Designing a nanobody against a PaaI family thioesterase

The target is a PaaI family thioesterase from Kallipyga, or possibly one domain of it.

Target sequence: MIKEENLRFRINHNNFGLHIGVECEEVGEGYAEASMKIGEDLTNPYRIAQGGSLVSLADATMALALVYLDEAVTTIDISYHFMDSIKEGGTAYCRAEVANEGKKIVTLKAEVSDGEKILGISTATYYRLGRPMLPEGWEEREK

Starting nanobody: QVQLQESGGGLVQPGGSLRLSCAASGTDVFLFKMGWYRQAPGKERELVASIIASGKINYAESVEGRFTISRDNVKNTLYLQMNSLKPEDTAMYYCRDNRSGSWGQGTQVTVSS

Structure prediction before any mutation:
């Protein structure tokens, strides 16, 4: 079950995701899709997307796929395999889904593309912290 | 089963306003990418406005500043507020759920002097 307030919290209070322009396209139970325009501030010296920005898109998208848990999570690890590049001006898309939901550890997989070709693939594990996703006083931060 | 039902079209004079509604079932206007499209006689269906889960909105250049897309999560309804209507806005207007690719049956908007 996806609660609107959990999704709003995850989107509006991921300051790094907002900074690099991650946009949540869709979300479902154990699934999410997000996008990120490759602006000048996200490029390496060769005017292609800096690798870390694509990893960050994947991480953010996989975290969105976990909103249905209604539970605070933290990243244990993330593995990303770079397969192709995307130039400044393009848009990267990421699709993420839960591969395995354990009582404490959730395994995710993701694919990053530019709409025509695969840019990379990723897996990650997240730890379930055993407390609600929304921290106390989160509404005050929205002001 | 996704079902989309548009309403709110009609005949208006140039400069007038209309508000279109799209009642949805079998999908979620908050979680999935939703859009309004229009088709004038003899033309292809074109995007008018879309909204994604994060709330980011995209408008066609021809309607920006005049049309406003919005959604009501409680009623599971998508809206299009159309202000400053022009004859070139005359078309059948359709609601779309991008994930399923489903369309509504459309509502006619006619702007004539």
């Amino acid at each position: 079950m996806i609660k609107e307030e959990n999704l709003r919290f995850r989107i509006n209070h991921n300051n790094f995701g907002l900074h690099i322009g991650v946009e949540c396209e869709e979300v479902g139970e154990g699934y999410a899709e997000a996008s990120m325009k490759i602006g000048e501030d996200l490029t390496n010296p060769y005017r292609i997307a800096q690798g870390g920005s694509l990893v960050s898109l994947a991480d953010a998208t996989m975290a969105l796929a976990l909103v249905y848990l209604d539970e605070a999570v933290t990243t244990i690890d993330i593995s990303y395999h770079f397969m192709d590049s995307i130039k400044e001006g393009g848009t990267a898309y990421c699709r993420a889904e839960v591969a395995n939901e354990g009582k404490k550890i959730v395994t995710l997989k993701a694919e990053v593309s530019d709409g025509e070709k695969i840019l990379g693939i990723s897996t990650a594990t997240y730890y379930r912290l055993g407390r609600p996703m929304l921290p106390e006083g989160w509404e005050e931060r929205e002001k | 089963q996704v079902q989309l039902q548009e309403s709110g079209g009609g005949l208006v004079q140039p400069g007038g306003s209309l508000r279109l509604s799209c009642a949805a079932s079998g999908t979620d206007v908050f979680l999935f990418k939703m859009g309004w499209y229009r088709q004038a006689p003899g033309k292809e269906r074109e995007l008018v406005a879309s909204i994604i889960a994060s709330g980011k909105i995209n408008y066609a250049e021809s309607v920006e500043g005049r049309f406003t897309i919005s959604r009501d999560n409680v009623k599971n309804t998508l809206y299009l507020q159309m202000n400053s209507l022009k004859p070139e806005d005359t078309a059948m207007y359709y609601c779309r759920d991008n994930r399923s690719g489903s369309w509504g049956q459309g509502t006619q908007v006619t702007v004539s002097s």

The site combines a glutamate-rich strand (Glu23 to Gly28), the strand residue Tyr31, the helical residues Glu4, Leu7 and Ile11, and the loop residues Ile2 and Lys3. Both chains are numbered sequentially, without an antibody numbering scheme. All structures and binding effects here are computed, not measured. Replacements are made in the nanobody, and each mutant is compared with the parent, the best design so far.

The first mutant, L31G/S54D/R99A, shows a large predicted loss. Its position on the target is uncertain, so only the parent's contacts offer clues. Glycine removes the CDR1 leucine that packs against target Ile2 and Val27, and alanine removes the CDR3 arginine lying against target Glu26 and Tyr31. Aspartate may be repelled by target Glu23, to which the original CDR2 serine hydrogen-bonds.

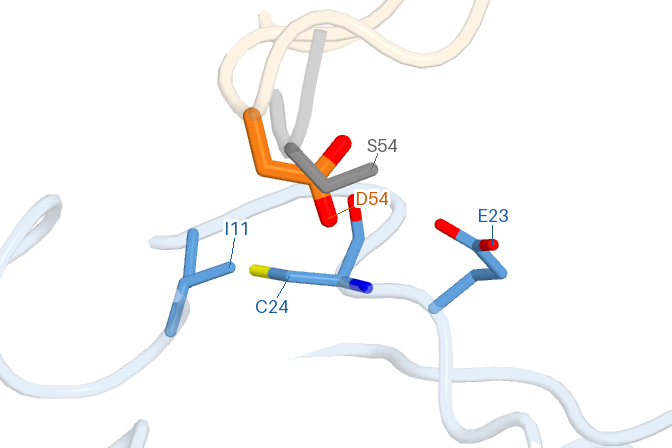
S54D laid onto the parent's pose near target Ile11, Glu23 and Cys24, with the old side chain gray, the new one orange and target residues blue. The close-ups each come from a single predicted structure, whose polar contacts are dashed; the text counts only contacts that most of the models share.

With S54Y/K56R, computed binding goes down sharply, and no reliable pose emerges. Arginine keeps the charge that pairs binder Lys56 with target Glu23. Tyrosine, however, may be too large for the space that serine occupies against target Ile11 and Cys24.

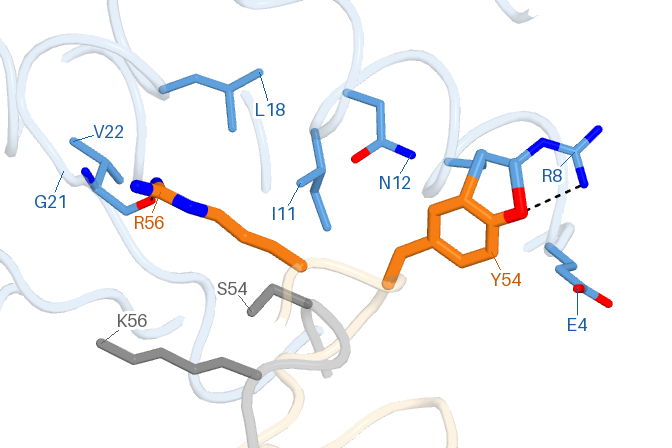
S54Y and K56R, with target residues including Arg8, Ile11 and Val22.

F30W/I52P/A53K is predicted to be severely damaging, and the model cannot place it confidently. In the parent, binder Phe30 rests on target Glu4 and Leu7, Ile52 on target Glu25, and Ala53 forms backbone hydrogen bonds with target Cys24 and Glu25. Proline could distort this pairing, while lysine and tryptophan may crowd the interface.

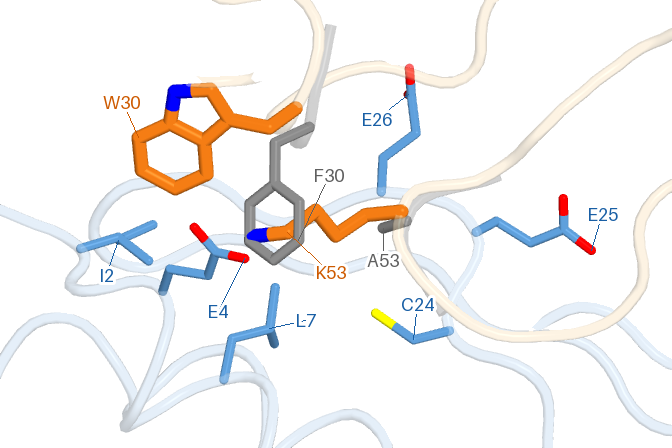
A53K and F30W laid onto the parent's pose near target Glu4, Leu7, Cys24 and Glu25.

The mutant F32L/I52S/R99P underperforms in silico. It alters side chains that pack on target Glu26, Glu25 and Tyr31. Reduced coverage of the strand is a possible cause, but the new pose is too uncertain to tell.

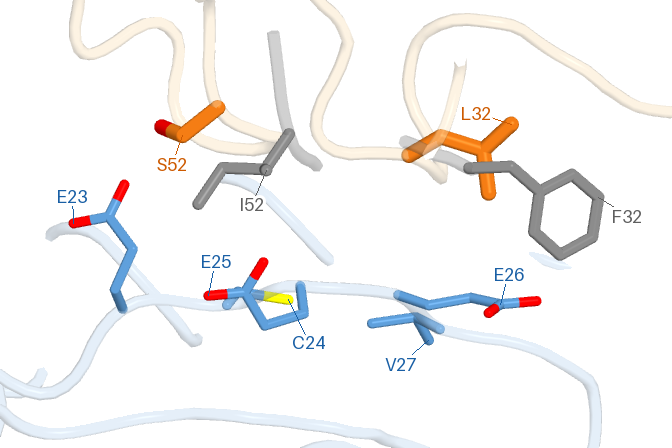
F32L and I52S beside target Glu23 to Val27.

F30L/R99N is predicted to diminish binding greatly. Leucine replaces the ring on target Glu4 and Leu7, and asparagine shortens the side chain reaching target Glu26 and Tyr31. Without a dependable pose, the cause remains open.

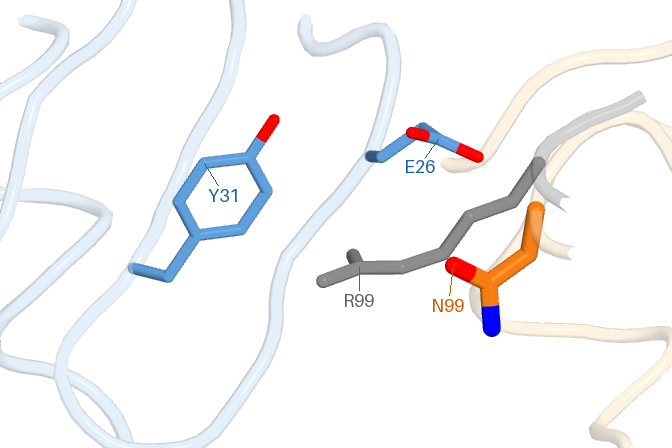
R99N laid onto the parent's pose near target Glu26 and Tyr31.

F30I/F32V/R99S brings a predicted gain and becomes the parent. Binder Ile30 keeps the contact with target Glu4 but loses Leu7, and Val32 only grazes target Glu25 and Glu26. Binder Ser99 trades arginine's packing for a hydrogen bond to target Glu26. That bond may help, although the replacements cannot be credited separately.

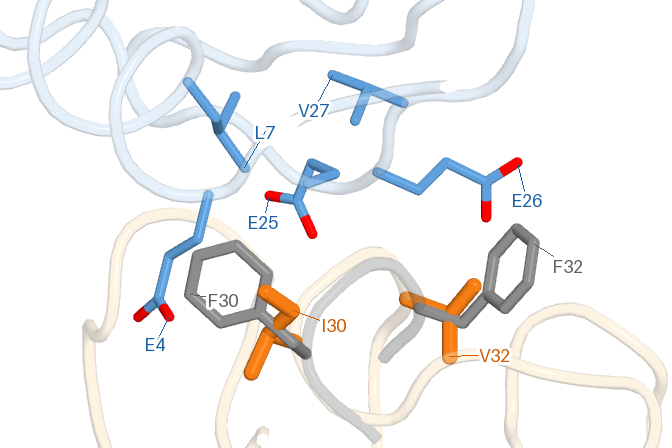
F30I and F32V near target Glu4, Leu7 and Glu25 to Val27.

For L31I/S54D/S99W, the predicted loss is large, with no convincing pose. Aspartate again introduces negative charge where serine meets target Glu23. Isoleucine branches closer to the backbone than leucine and may fit less well against target Ile2 and Val27, while tryptophan removes the hydroxyl bonded to target Glu26.

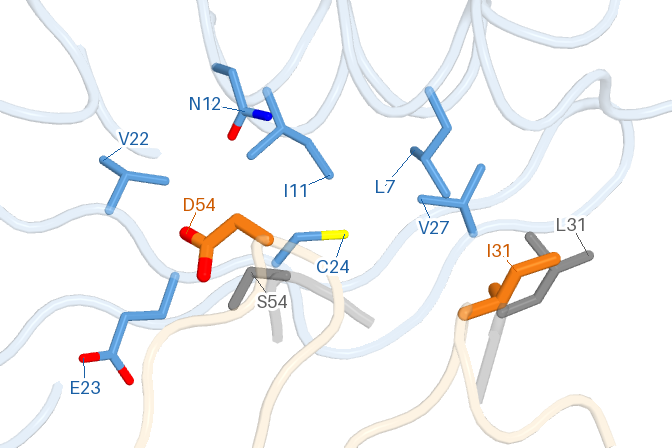
L31I and S54D, with target residues including Ile11, Glu23, Cys24 and Val27.

V29I/V32R/S99R is predicted to boost binding and is carried forward. Binder Arg32 hydrogen-bonds to the backbone of target Val27, a reach valine lacks. Binder Arg99 gives up serine's bond to target Glu26 and instead packs against and hydrogen-bonds to target Tyr31, despite the like charge of target Arg95 nearby. Binder Lys33 gains a salt bridge to target Glu25 and a backbone hydrogen bond to Glu26. Added positive charge plausibly suits this acidic strand. Binder residue 29 has no steady contact before or after.

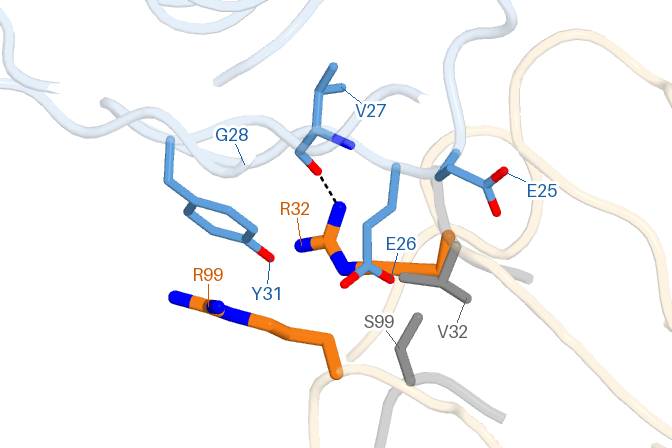
V32R and S99R near target Glu25 to Gly28 and Tyr31.

R32M/N98L/R99I underperforms badly in silico and lacks a trustworthy pose. Binder Asn98 only brushes target Glu26, but the arginines hydrogen-bond to target Val27 and Tyr31. Their nonpolar successors supply neither those bonds nor the charge, which may explain the loss.

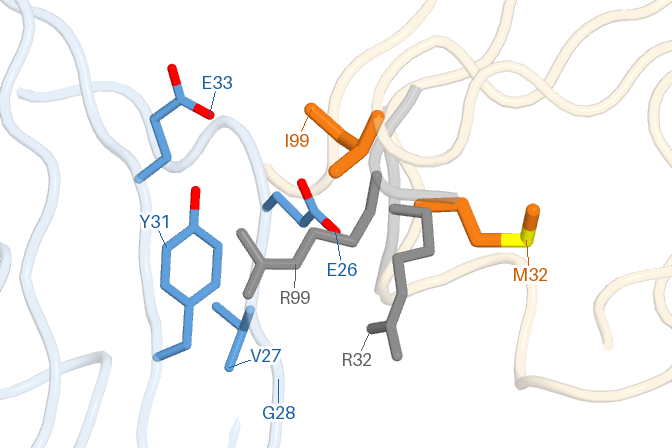
R99I and R32M, with target residues including Glu26, Val27 and Tyr31.

Computed binding also falls steeply with I52L/S54G/R99I, whose placement is unresolved. Leucine reshapes the side chain on target Glu25, glycine removes the hydroxyl bonded to target Glu23, and isoleucine cannot hydrogen-bond to target Tyr31. Glycine may also loosen CDR2.

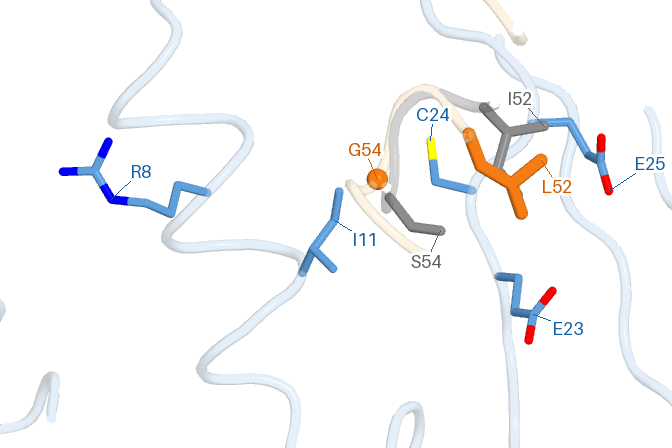
S54G and I52L near target Arg8, Ile11 and Glu23 to Glu25.

I30L/R32M/K33Y gives a large predicted loss, again without a clear pose. Besides altering the contact with target Glu4, it strips CDR1 of the side chains that bond to the target's Val27 backbone and Glu25 carboxylate. Their positive charge may be missed on so acidic a surface.

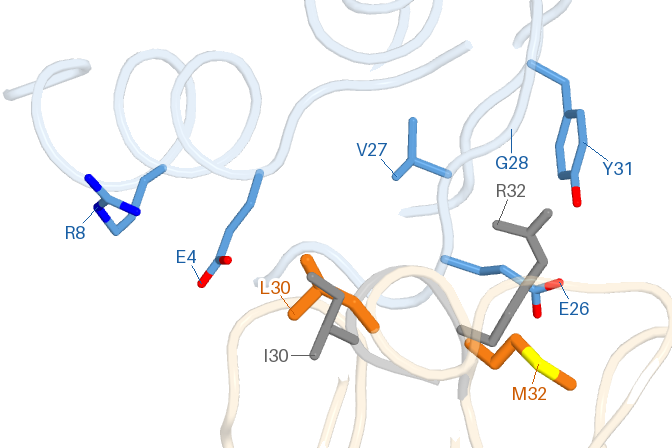
R32M and I30L, with target residues including Glu4, Glu26 and Val27.

The mutant I30T/L31N/I52L is predicted to be highly damaging and cannot be placed reliably. Polar side chains replace those packed on target Glu4, Ile2 and Val27, and the contact with target Glu25 is reshaped. Asparagine is probably a poor partner for the nonpolar Ile2 and Val27.

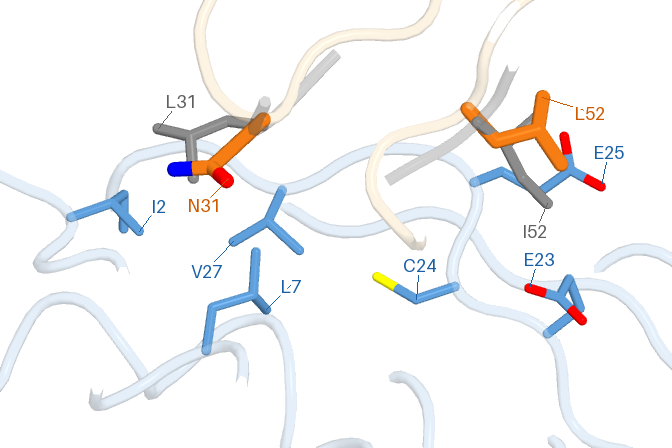
L31N and I52L, with target residues including Ile2, Glu25 and Val27.

I30F/K56T outperforms the parent in silico and takes its place. The restored binder Phe30 spreads across target Lys3, Glu4 and Leu7, where isoleucine reaches only Glu4. Binder Thr56 keeps the packing on target Glu23, adds a hydrogen bond to it, and removes a positive charge from near target Lys37. Elsewhere, binder Ser54 gains a hydrogen bond to the backbone of target Cys24. Target Arg8 loses a hydrogen bond to the backbone of binder Ala53 but is no longer close to the like-charged binder Arg71. Either replacement could contribute to the gain.

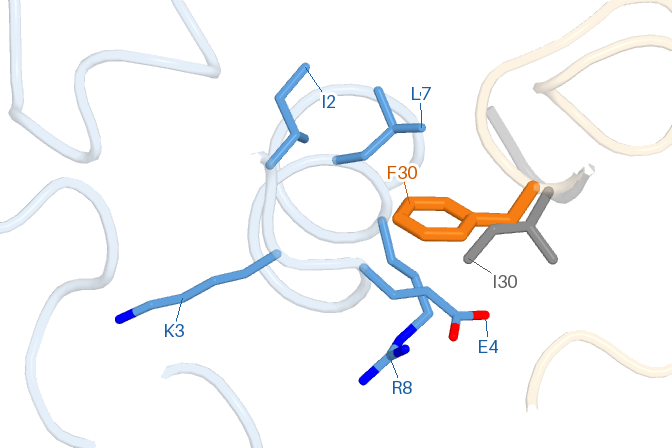
I30F near target Ile2, Lys3, Glu4, Leu7 and Arg8.

With I29V/T56K, computed binding goes down. Lysine still packs on target Glu23 but lacks threonine's hydrogen bond. Binder Phe30 loses target Lys3 and Leu7, and Ser54 loses its added bond to target Cys24. Binder residue 29 remains without steady contact, so any effect it has is presumably indirect.

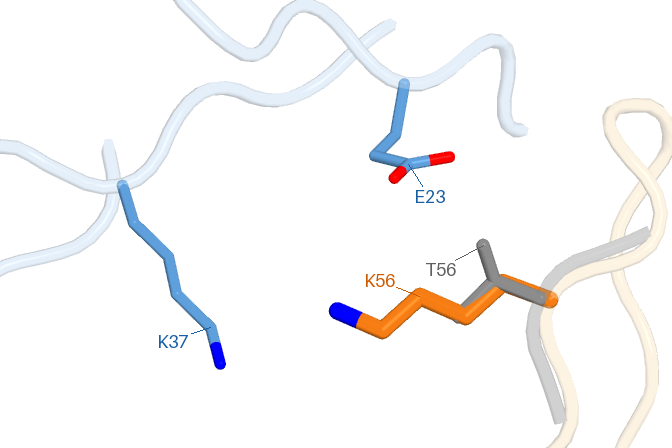
T56K near target Glu23 and Lys37.

T56R/R99I is predicted to diminish binding. Binder Arg56 forms salt bridges with target Glu23 and Glu25, but the hydrogen bonds from binder Thr56 and Ser54 to Glu23 disappear. Binder Ile99 packs on target Glu26 and Tyr31 without arginine's hydrogen bond. New salt bridges therefore do not guarantee a predicted gain.

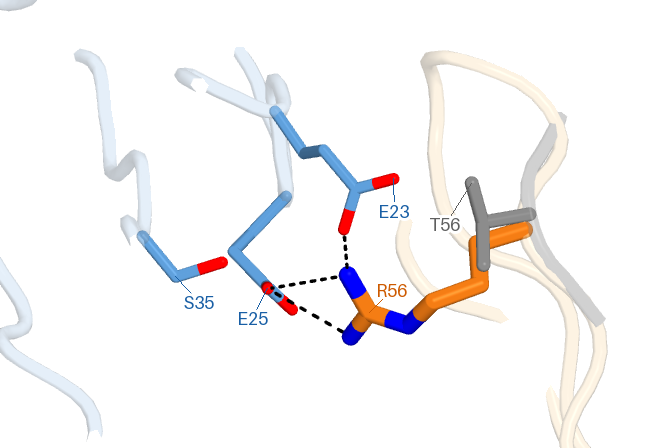
T56R near target Glu23, Glu25 and Ser35.

K33Y/N98Y/R99I produces a large predicted loss. Binder Tyr33 only skims target Glu25 and Glu26, forfeiting lysine's salt bridge, and Tyr98 loses even asparagine's faint contact with Glu26. Binder Ile99 packs on target Glu26 instead of Tyr31, and Arg32 loses its bond to target Val27. The loss of these polar links is a likely cause.

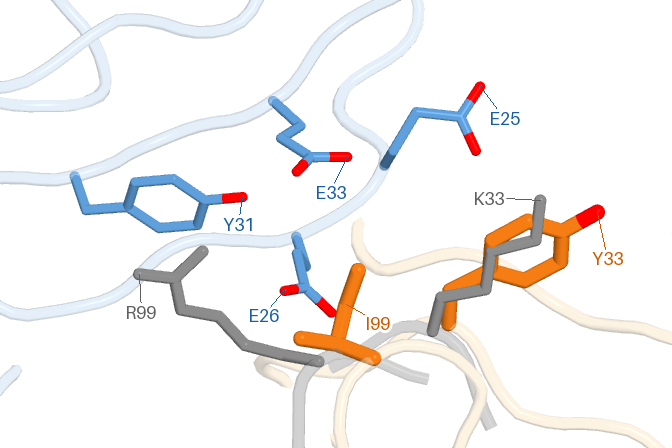
R99I and K33Y near target Glu25, Glu26, Tyr31 and Glu33.

A53G/N98H sends computed binding far down. Glycine preserves the backbone hydrogen bonds to target Cys24 and Glu25 but loses alanine's packing on Cys24, and histidine loses the marginal contact with target Glu26. These small changes hardly explain so large a drop, though greater CDR2 flexibility may contribute.

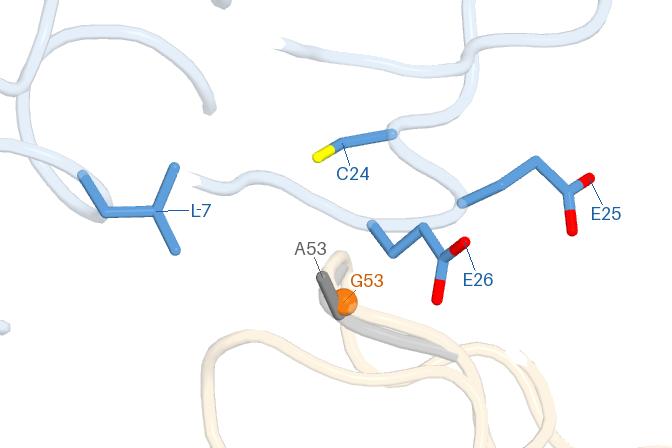
A53G near target Leu7 and Cys24 to Glu26.

The best design is thus the mutant produced by I30F/K56T. It differs from the start by V29I, F32R and K56T, with binder Phe30 and Arg99 restored. It far outperforms the start in silico, although its modelled interface is only moderately confident.

Final nanobody: QVQLQESGGGLVQPGGSLRLSCAASGTDIFLRKMGWYRQAPGKERELVASIIASGTINYAESVEGRFTISRDNVKNTLYLQMNSLKPEDTAMYYCRDNRSGSWGQGTQVTVSS

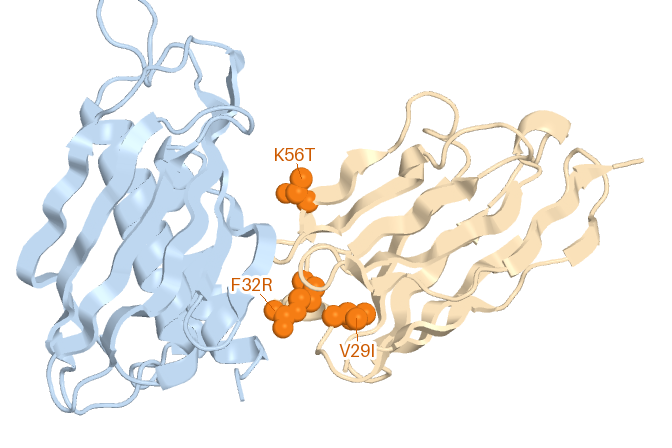
The final complex, with the target pale blue, the nanobody pale orange and side chains that differ from the start shown as orange spheres.

The predictions favor a binder that pairs its backbone with the target's strand, through binder residues 53 and 54 at Cys24 and Glu25 and binder residue 31 at Val27. In CDR2, they favor Ile52 for packing on target Glu25, a compact Ala53 against target Cys24, and small hydroxyl side chains, Ser54 and Thr56, at target Glu23. In CDR1, they favor Phe30 over target Lys3, Glu4 and Leu7, and a nonpolar Leu31 against target Ile2. The binder's long, basic side chains complete the interface, with Arg32 at the target's Val27 backbone, Lys33 at Glu25 and Arg99 at Tyr31, while framework Asn73 hydrogen-bonds to target Glu4.

Because the replacements come in groups, the cautions are provisional. The predictions disfavor acidic or bulky residues at binder position 54, glycine at 53 or 54, and a long basic residue in place of Thr56. They also disfavor exchanging the binder's basic residues at 32, 33 and 99 for hydrophobic ones, or placing a negative charge against the target's glutamates, a feature that binder Asp97 still presents near Glu26.